# Designing a nanobody against a DUF5071 domain

The target is a DUF5071 domain-containing protein from Bacillota.

Target sequence: MSEGAKLEDIYKLIKDLSWNNPEHVQRDAVKELSNLKDEDVILLAKQSNDLCSKPCWDNAAIVLKNIGYPANAMALPYLMEWFQDITWPGVRPIITTLKDIETKILIPHIKNASISAINENDDCWANGLVYLIKELNLDQADFNNDKLFWKLEKIADR

Starting nanobody, numbered sequentially along the chain: QVQLQESGGGLVQAGGSLRLSCAASGGTISDYIMGWFRQAPGKEREFVAASRGSGGFAYYADSVRGRFTISRDNAKNTVYLEMNSLKPEDTAVYYCAAKDLDYDDLTADNIRVFWGQGTQVTVSS

The two are predicted to dock like this:
């Protein structure tokens, strides 16, 4: 994506990610959006803007993988929210995208999301974060053996 | 290449029910994310429902949640859309789709979506 690309053009490309579009439209959108950087990557991950809706999320995971770390860093906090329901589209492919990133980078984001899930008493989100932790092959030691993981698991089991 | 053929469309009064079928050949539905989309005249095709994996992972457009159910019969290699409480706004051509996504090799070149020919659903007042 060249500098100066209009926000309008980015919005259209994100809508083109939806799998209701022809394959070539989806593929072209993935290729074009793979040049996003900085705060624009948030548009692929943030749920509250109605832009990157759930039928787009499998392809958004591909885009975020193509962009790569550190250019996709600003999306990471929002991607933790995708685990609020493990049945949501995008959850499985986003784990593949996250596996490209060093665990030392991911752990602070997982911790922050886990604290939020605990504070909100959100058992579905806690279950999704436990699922992510296990898929990344992380354990208690990776969280400095604090009580966070046990609290998260306790809420996830309810 | 998987090929999809929809059936079960027709004319129904508002409040009625229909069950759409999507028979697959040339591929096994358990290998795909299966979905239903619809297109009303003059409108863009829109997402209706999708079934991920072998079961338990289904999601729906807000406009049909609670009224429509997607299901699979792997033995018949067939996907269904059970539509209840139909409204005139549900009038559209309904398309079955199969999406192949390689979670181990996520690239744009691996995007494959196979479409059926569509079946007409008309809901009268």

All structures and binding outcomes here are computed predictions, and none is an assay measurement.

## CDR2 and the far end of CDR3

Q: The first candidate changes the binder's serine 54 to aspartate in CDR2 and valine 113 to threonine in CDR3. Ser54 has no steady contact, while Val113 makes a backbone hydrogen bond to target Glu23. What happens?

A: Predicted binding is improved, and both replacements are carried forward. Asp54 forms a salt bridge with target Arg92. Thr113 keeps the backbone bond and packs on target Trp19, and the binder's framework Arg45 engages target Asn20 more closely. Charge pairing may help, but neither replacement is tested alone.

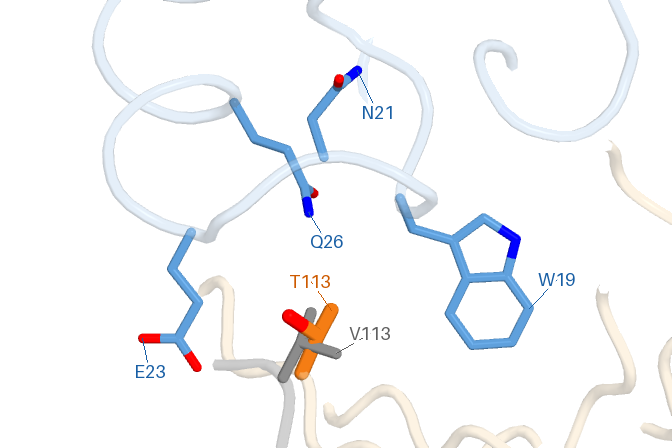
Valine 113 to threonine near target Trp19, Glu23 and Gln26, with the old side chain gray, the new one orange and target residues blue. Throughout, dashed lines are the polar contacts of just the one model drawn; the text follows the consensus of the predictions, so the two can differ.

Q: What about glycine 55 to aspartate in CDR2, with lysine 99 to methionine and alanine 108 to tyrosine in CDR3? Gly55 has no steady contact, Lys99 lies against target Trp19, and Ala108 touches target Arg27 and Val30, with a backbone bond to Arg27.

A: The candidate underperforms the best design so far by a wide margin in silico. No reliable binding arrangement emerges, so there are no new contacts to read. Tyrosine may be too large for alanine's place.

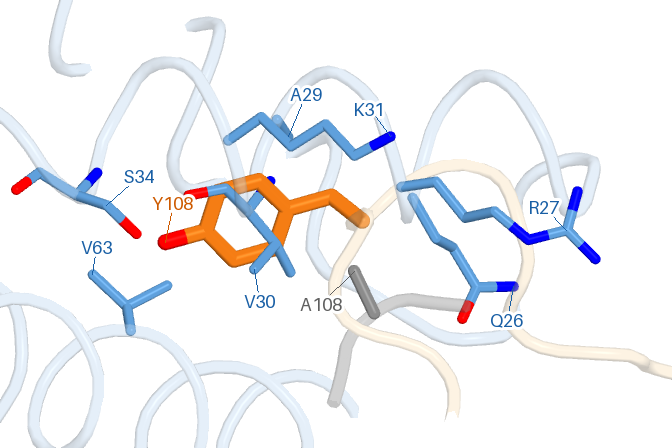
Alanine 108 to tyrosine, laid onto the earlier pose near target Arg27, Val30 and Lys31.

Q: Suppose glycine 55 to aspartate and alanine 108 to tyrosine come instead with phenylalanine 57 to glutamine. In CDR2, Phe57 rests on target Ile86 and Thr87. How does that fare?

A: Predicted binding is sharply reduced, and the binder's position is uncertain. Polar glutamine may cover Ile86 poorly, although the replacements shared with the previous candidate could also be responsible.

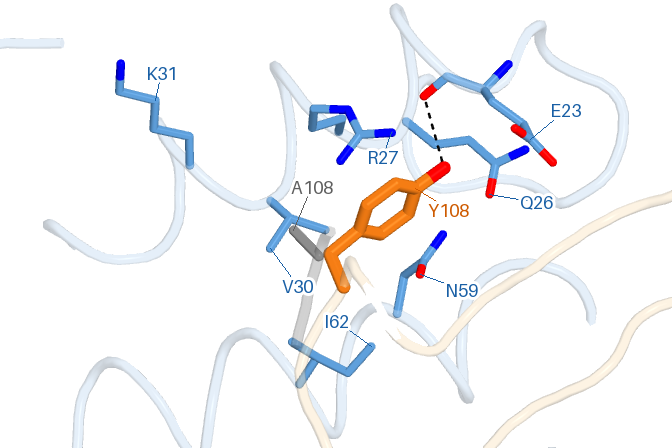
Alanine 108 to tyrosine beside target Arg27, Val30 and Lys31.

Q: Next come tyrosine 59 to leucine in CDR2, with tyrosine 103 to isoleucine and alanine 108 to tryptophan in CDR3. Tyr59 meets target Pro89, Tyr103 covers target Arg92 and Pro93 and bonds through its backbone to Thr96, and Ala108 sits against target Arg27 and Val30. What follows?

A: The set is predicted to destabilize the complex greatly, leaving no dependable pose. Aromatic rings often pack well on proline, so losing them may matter, as may the bulk at 108.

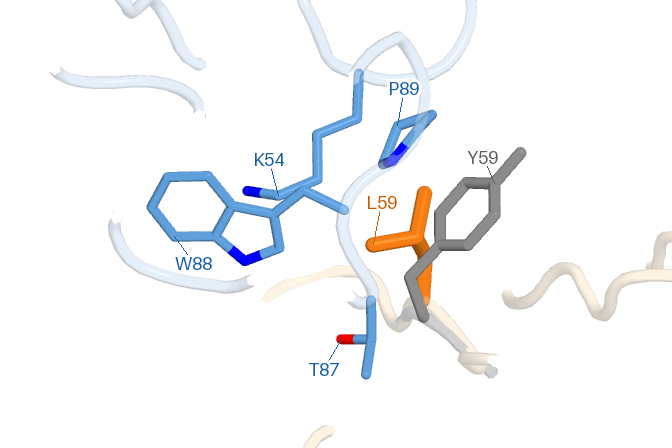
Tyrosine 59 to leucine, laid onto the earlier pose near target Trp88 and Pro89.

Q: What if glycine 55 to aspartate is paired with aspartate 100 to asparagine in CDR3? Neither old residue steadily touches the target.

A: This pair is predicted to be advantageous and joins the best design so far. Asp55 forms a salt bridge with target Arg92, while Asn100 makes no steady contact. The binder's Arg52 bonds to the backbone of target Trp88 but sits near the like-charged Arg92. Binder Tyr60 gains a backbone bond to target Lys54, and binder Leu101 leaves target Asp58. The salt bridge may contribute, and Asp55 now looks unlikely to explain the earlier losses by itself.

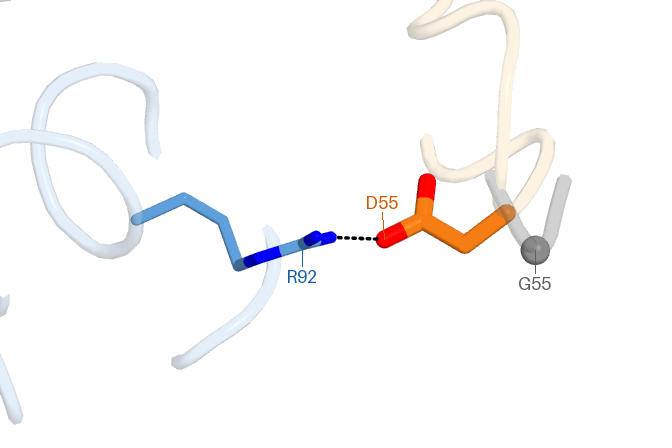
Glycine 55 to aspartate beside target Arg92.

## The target's Trp19 and the neighbouring helices

Q: Consider arginine 52 to threonine in CDR2, with alanine 97 to phenylalanine and lysine 99 to tyrosine in CDR3. Arg52 bonds to the target backbone at Ile86, Thr87 and Trp88, close to Arg92. Ala97 and Lys99 both touch target Trp19. What is the effect?

A: The replacements are predicted to stabilize the complex substantially, and all are kept. Phe97 and Tyr99 pack on Trp19, and Tyr99 also reaches target Asp58 and hydrogen-bonds to Asn59. Thr52 only grazes target Thr87 and Pro89. The binder's Phe47 and Ala50 now meet Trp19, and its Tyr59 meets target Trp88.

The gain comes even though binder Asp54 and Asp55 lose their salt bridges and Tyr60 loses its backbone bond. An aromatic enclosure for Trp19 and relief of the repulsion between arginines are both plausible reasons.

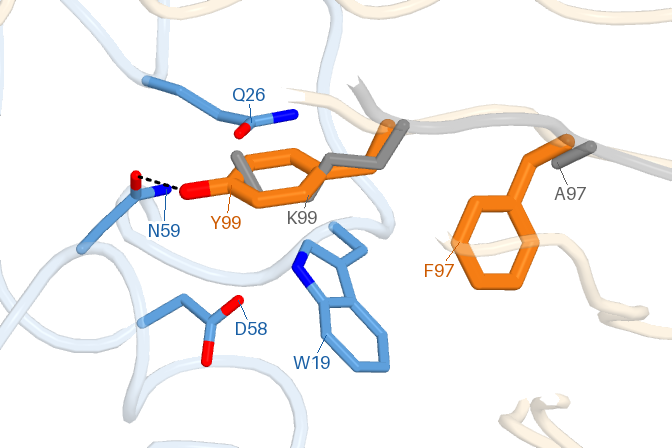
Lysine 99 to tyrosine and alanine 97 to phenylalanine, with target Trp19, Asp58 and Asn59.

Q: How about leucine 106 to tyrosine and aspartate 109 to phenylalanine, both in CDR3? Leu106 nestles among target Ile62, Lys65, Pro93 and Thr96. Asp109 has a salt bridge to target Lys31 and a backbone bond to Arg27.

A: They are predicted to be very damaging, and the binder finds no convincing placement. Tyrosine may overfill leucine's niche, and phenylalanine cannot supply a negative charge for Lys31.

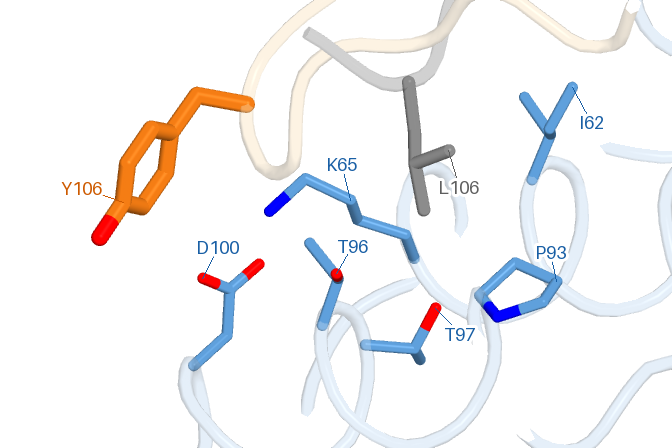
Leucine 106 to tyrosine, laid onto the earlier pose near target Ile62, Lys65, Pro93 and Thr96.

Q: Another CDR3 candidate takes phenylalanine 97 to tryptophan, tyrosine 99 to aspartate and threonine 107 to valine. Phe97 and Tyr99 flank target Trp19, Tyr99 also meets target Asp58 and Asn59, and Thr107 just brushes target Ile62. Where does that lead?

A: Predicted binding is greatly reduced, with no trustworthy structure. Aspartate at 99 removes a ring and probably puts negative charge beside Asp58, while tryptophan at 97 may crowd Trp19.

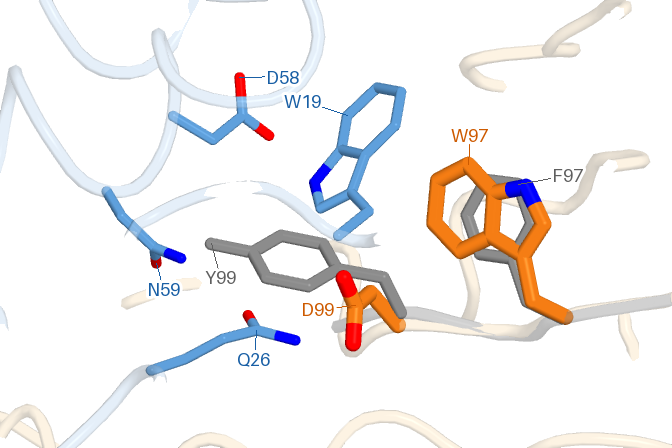
Tyrosine 99 to aspartate and phenylalanine 97 to tryptophan, laid onto the earlier pose near target Trp19, Asp58 and Asn59.

Q: What comes of phenylalanine 57 to tyrosine, tyrosine 99 to lysine and tyrosine 103 to aspartate? The old residues contact the target at Ile86 and Thr87, at Trp19, Asp58 and Asn59, and at Arg92, Pro93 and Thr96, respectively.

A: In silico, this candidate badly underperforms, and its pose is unresolved. Earlier designs dock with Lys99, so that reversion may be only part of the cause. Aspartate at 103 could in principle pair with Arg92, but it gives up the ring over Pro93.

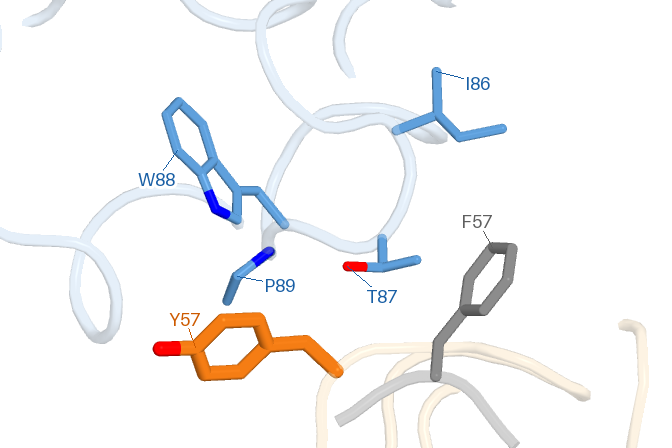
Phenylalanine 57 to tyrosine beside target Ile86, Thr87 and Pro89.

## The target's Pro89, Pro93 and Glu23

Q: Now take tyrosine 59 to lysine and threonine 113 to glutamine. Tyr59 lies against target Lys54, Trp88 and Pro89, while Thr113 hydrogen-bonds to target Glu23 and Gln26. What is the result?

A: A large destabilization of the complex is predicted, with no settled arrangement. Lysine would bring positive charge near Lys54, and the longer glutamine may not reproduce threonine's bond to Gln26.

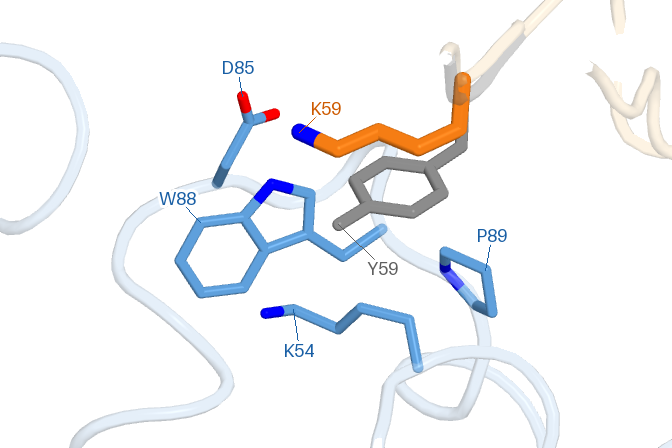
Tyrosine 59 to lysine, laid onto the earlier pose near target Lys54, Trp88 and Pro89.

Q: And tyrosine 99 to aspartate with tyrosine 103 to lysine? Tyr99 spans target Trp19, Asp58 and Asn59, and Tyr103 lies over target Arg92 and Pro93.

A: The pair is predicted to be severely damaging, and docking becomes unreliable. Each new residue may face a like charge. However, candidates with either charge at 103 fare poorly, so lost ring packing is the more general explanation.

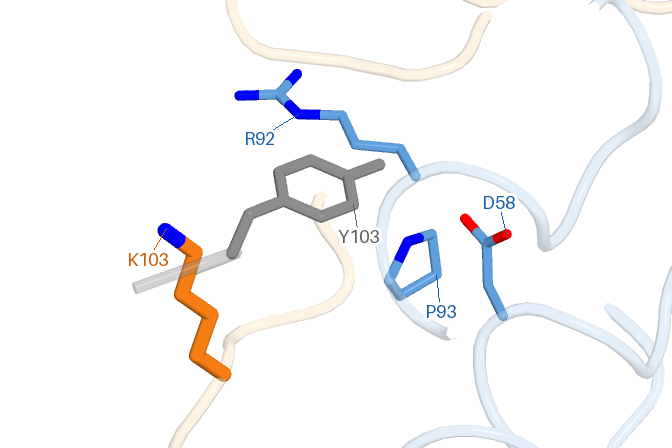
Tyrosine 103 to lysine, laid onto the earlier pose near target Asp58, Arg92 and Pro93.

Q: What of phenylalanine 97 to threonine and arginine 112 to glycine, in CDR3? Phe97 presses on target Trp19, and Arg112 sits near the like-charged target Arg27.

A: Predicted binding is much reduced, and no clear pose remains. Any relief of repulsion may be outweighed by lost packing or by glycine loosening the loop. Earlier designs dock with a small alanine at 97, so size there is probably not the whole explanation.

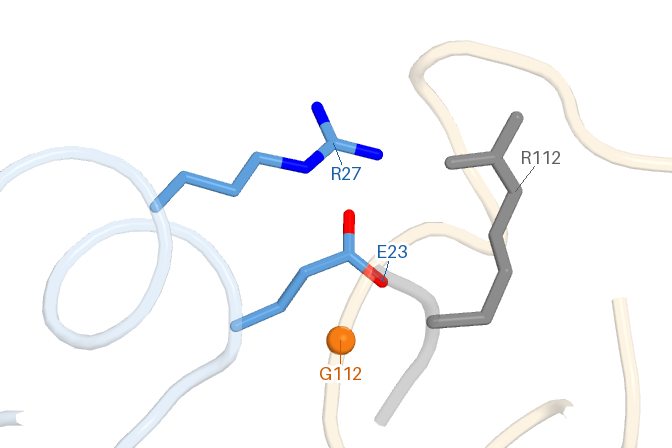
Arginine 112 to glycine, laid onto the earlier pose near target Glu23 and Arg27.

Q: Suppose we change tyrosine 59 to leucine, tyrosine 99 to tryptophan and threonine 113 to valine. Tyr59 packs against target Lys54, Trp88 and Pro89, Tyr99 touches target Trp19 and bonds to Asn59, and Thr113 bonds to target Glu23 and Gln26. What then?

A: The candidate heavily underperforms in silico and cannot be placed with confidence. All three replacements remove a hydroxyl, and those at 99 and 113 probably supply the bonds to Asn59 and Gln26. Since the starting design docks with Val113, the changes in shape at 59 and 99 are likelier causes.

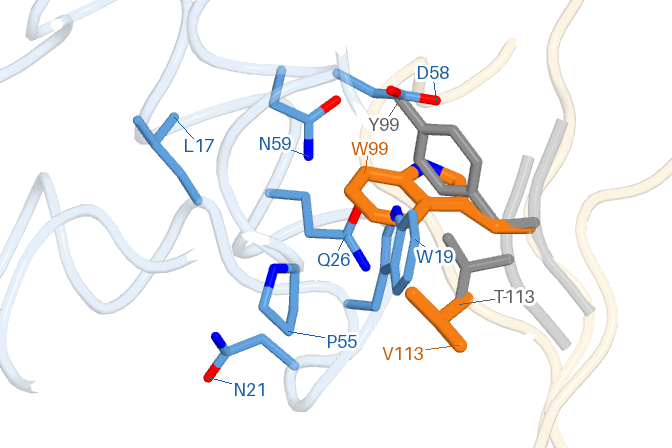
Tyrosine 99 to tryptophan and threonine 113 to valine, laid onto the earlier pose near target Trp19, Gln26 and Asn59.

## CDR3 along the target's Arg27 helix

Q: How do tyrosine 103 to glycine and isoleucine 111 to leucine fare? Tyr103 covers target Arg92 and Pro93. Ile111 fits among target Gln26, Arg27 and Ile62, with a backbone bond to Arg27.

A: They are predicted to destabilize the complex markedly, and the binding geometry is uncertain. Glycine removes the side chain at 103 altogether, which may mask any effect of the subtler replacement at 111.

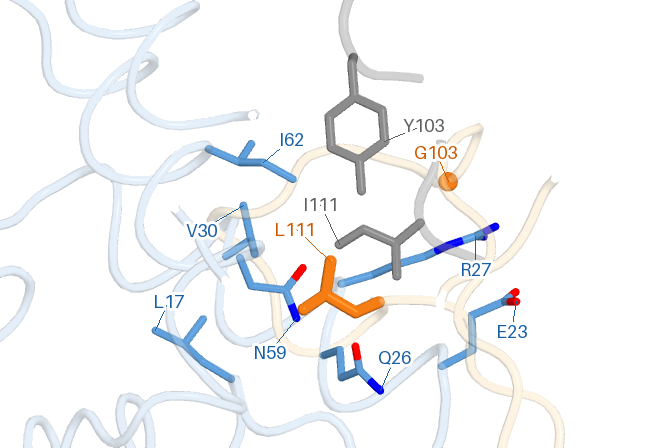
Isoleucine 111 to leucine and tyrosine 103 to glycine, laid onto the earlier pose with target Gln26, Arg27 and Ile62.

Q: What about alanine 108 to tyrosine with isoleucine 111 to proline? Both old residues make backbone bonds to target Arg27. Ala108 also touches target Val30 and Lys31, and Ile111 touches target Gln26 and Ile62.

A: Predicted binding is steeply reduced, without a credible pose. Proline lacks a backbone NH and restricts the loop's shape, while tyrosine may again be too bulky.

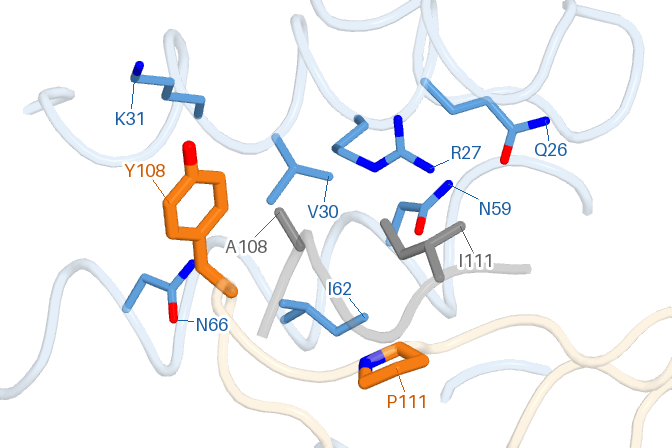
Alanine 108 to tyrosine and isoleucine 111 to proline near target Arg27, Val30 and Ile62.

Q: What happens with tyrosine 59 to tryptophan, alanine 108 to valine and threonine 113 to isoleucine? The old residues meet the target at Lys54, Trp88 and Pro89, at Arg27, Val30 and Lys31, and at Glu23 and Gln26, respectively.

A: The combination is predicted to be highly damaging, and the binder shifts position. Trp59 now bonds to the backbone of target Ala73 and packs on Met74, Pro77 and His109. Val108 has no steady contact, and Ile113 only skims target Glu39. The binder's Phe47 and Ala50 leave target Trp19, and its Phe57 leaves target Ile86. The larger side chains may not fit the original site.

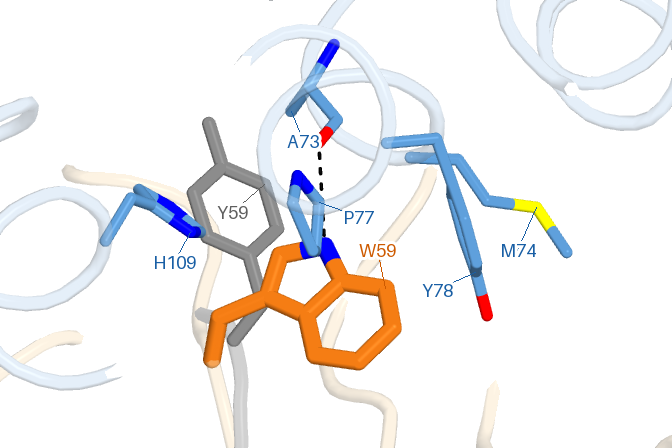
Tyrosine 59 to tryptophan near target Met74, Pro77 and His109, with the old binder laid onto the new pose.

## The whole interface

The best design overall is the sixth candidate, carrying Thr52, Asp54, Asp55, Phe97, Tyr99, Asn100 and Thr113. It far outperforms the starting nanobody in silico, and its interface is predicted with confidence.

Final sequence: QVQLQESGGGLVQAGGSLRLSCAASGGTISDYIMGWFRQAPGKEREFVAASTGDDGFAYYADSVRGRFTISRDNAKNTVYLEMNSLKPEDTAVYYCFAYNLDYDDLTADNIRTFWGQGTQVTVSS

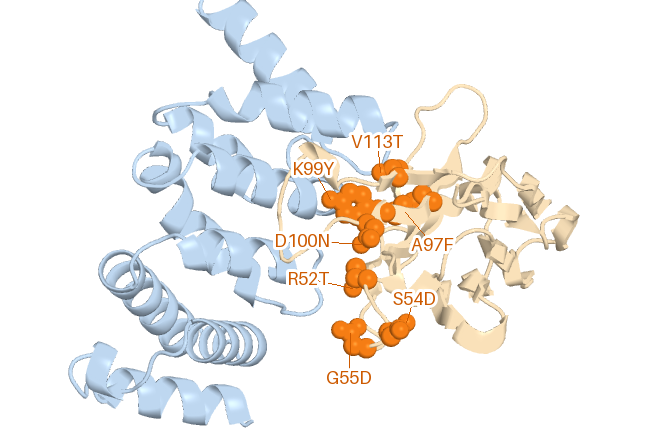
The final complex, with the target pale blue, the binder pale orange and side chains that differ from the start as orange spheres.

What does this target want from a binder? Every candidate combines replacements, so preferences at single positions are inferences. The predictions favor enclosing target Trp19 with the binder's Ile33, Phe37, Phe47, Ala50, Phe97 and Tyr99, whose hydroxyl can also reach target Asn59. Framework Arg45 and Trp115 hold the neighbouring target Asn20.

They also favor binder Phe57, Tyr59 and Tyr103 over the target's Ile86, Pro89 and Pro93, and aliphatic Leu101, Leu106 and Ile111 around its Ile62. Along the target's Arg27 helix, they favor a small Ala108, an acidic Asp109 for target Lys31, a Thr113 for target Gln26, and intact backbone hydrogen bonds. Salt bridges to target Arg92 appear dispensable, since the best design has none.

The predictions argue against enlarging binder positions 106 and 108, placing proline or glycine at 111 or 112, and trading the interface tyrosines for charged, smaller or bulkier side chains.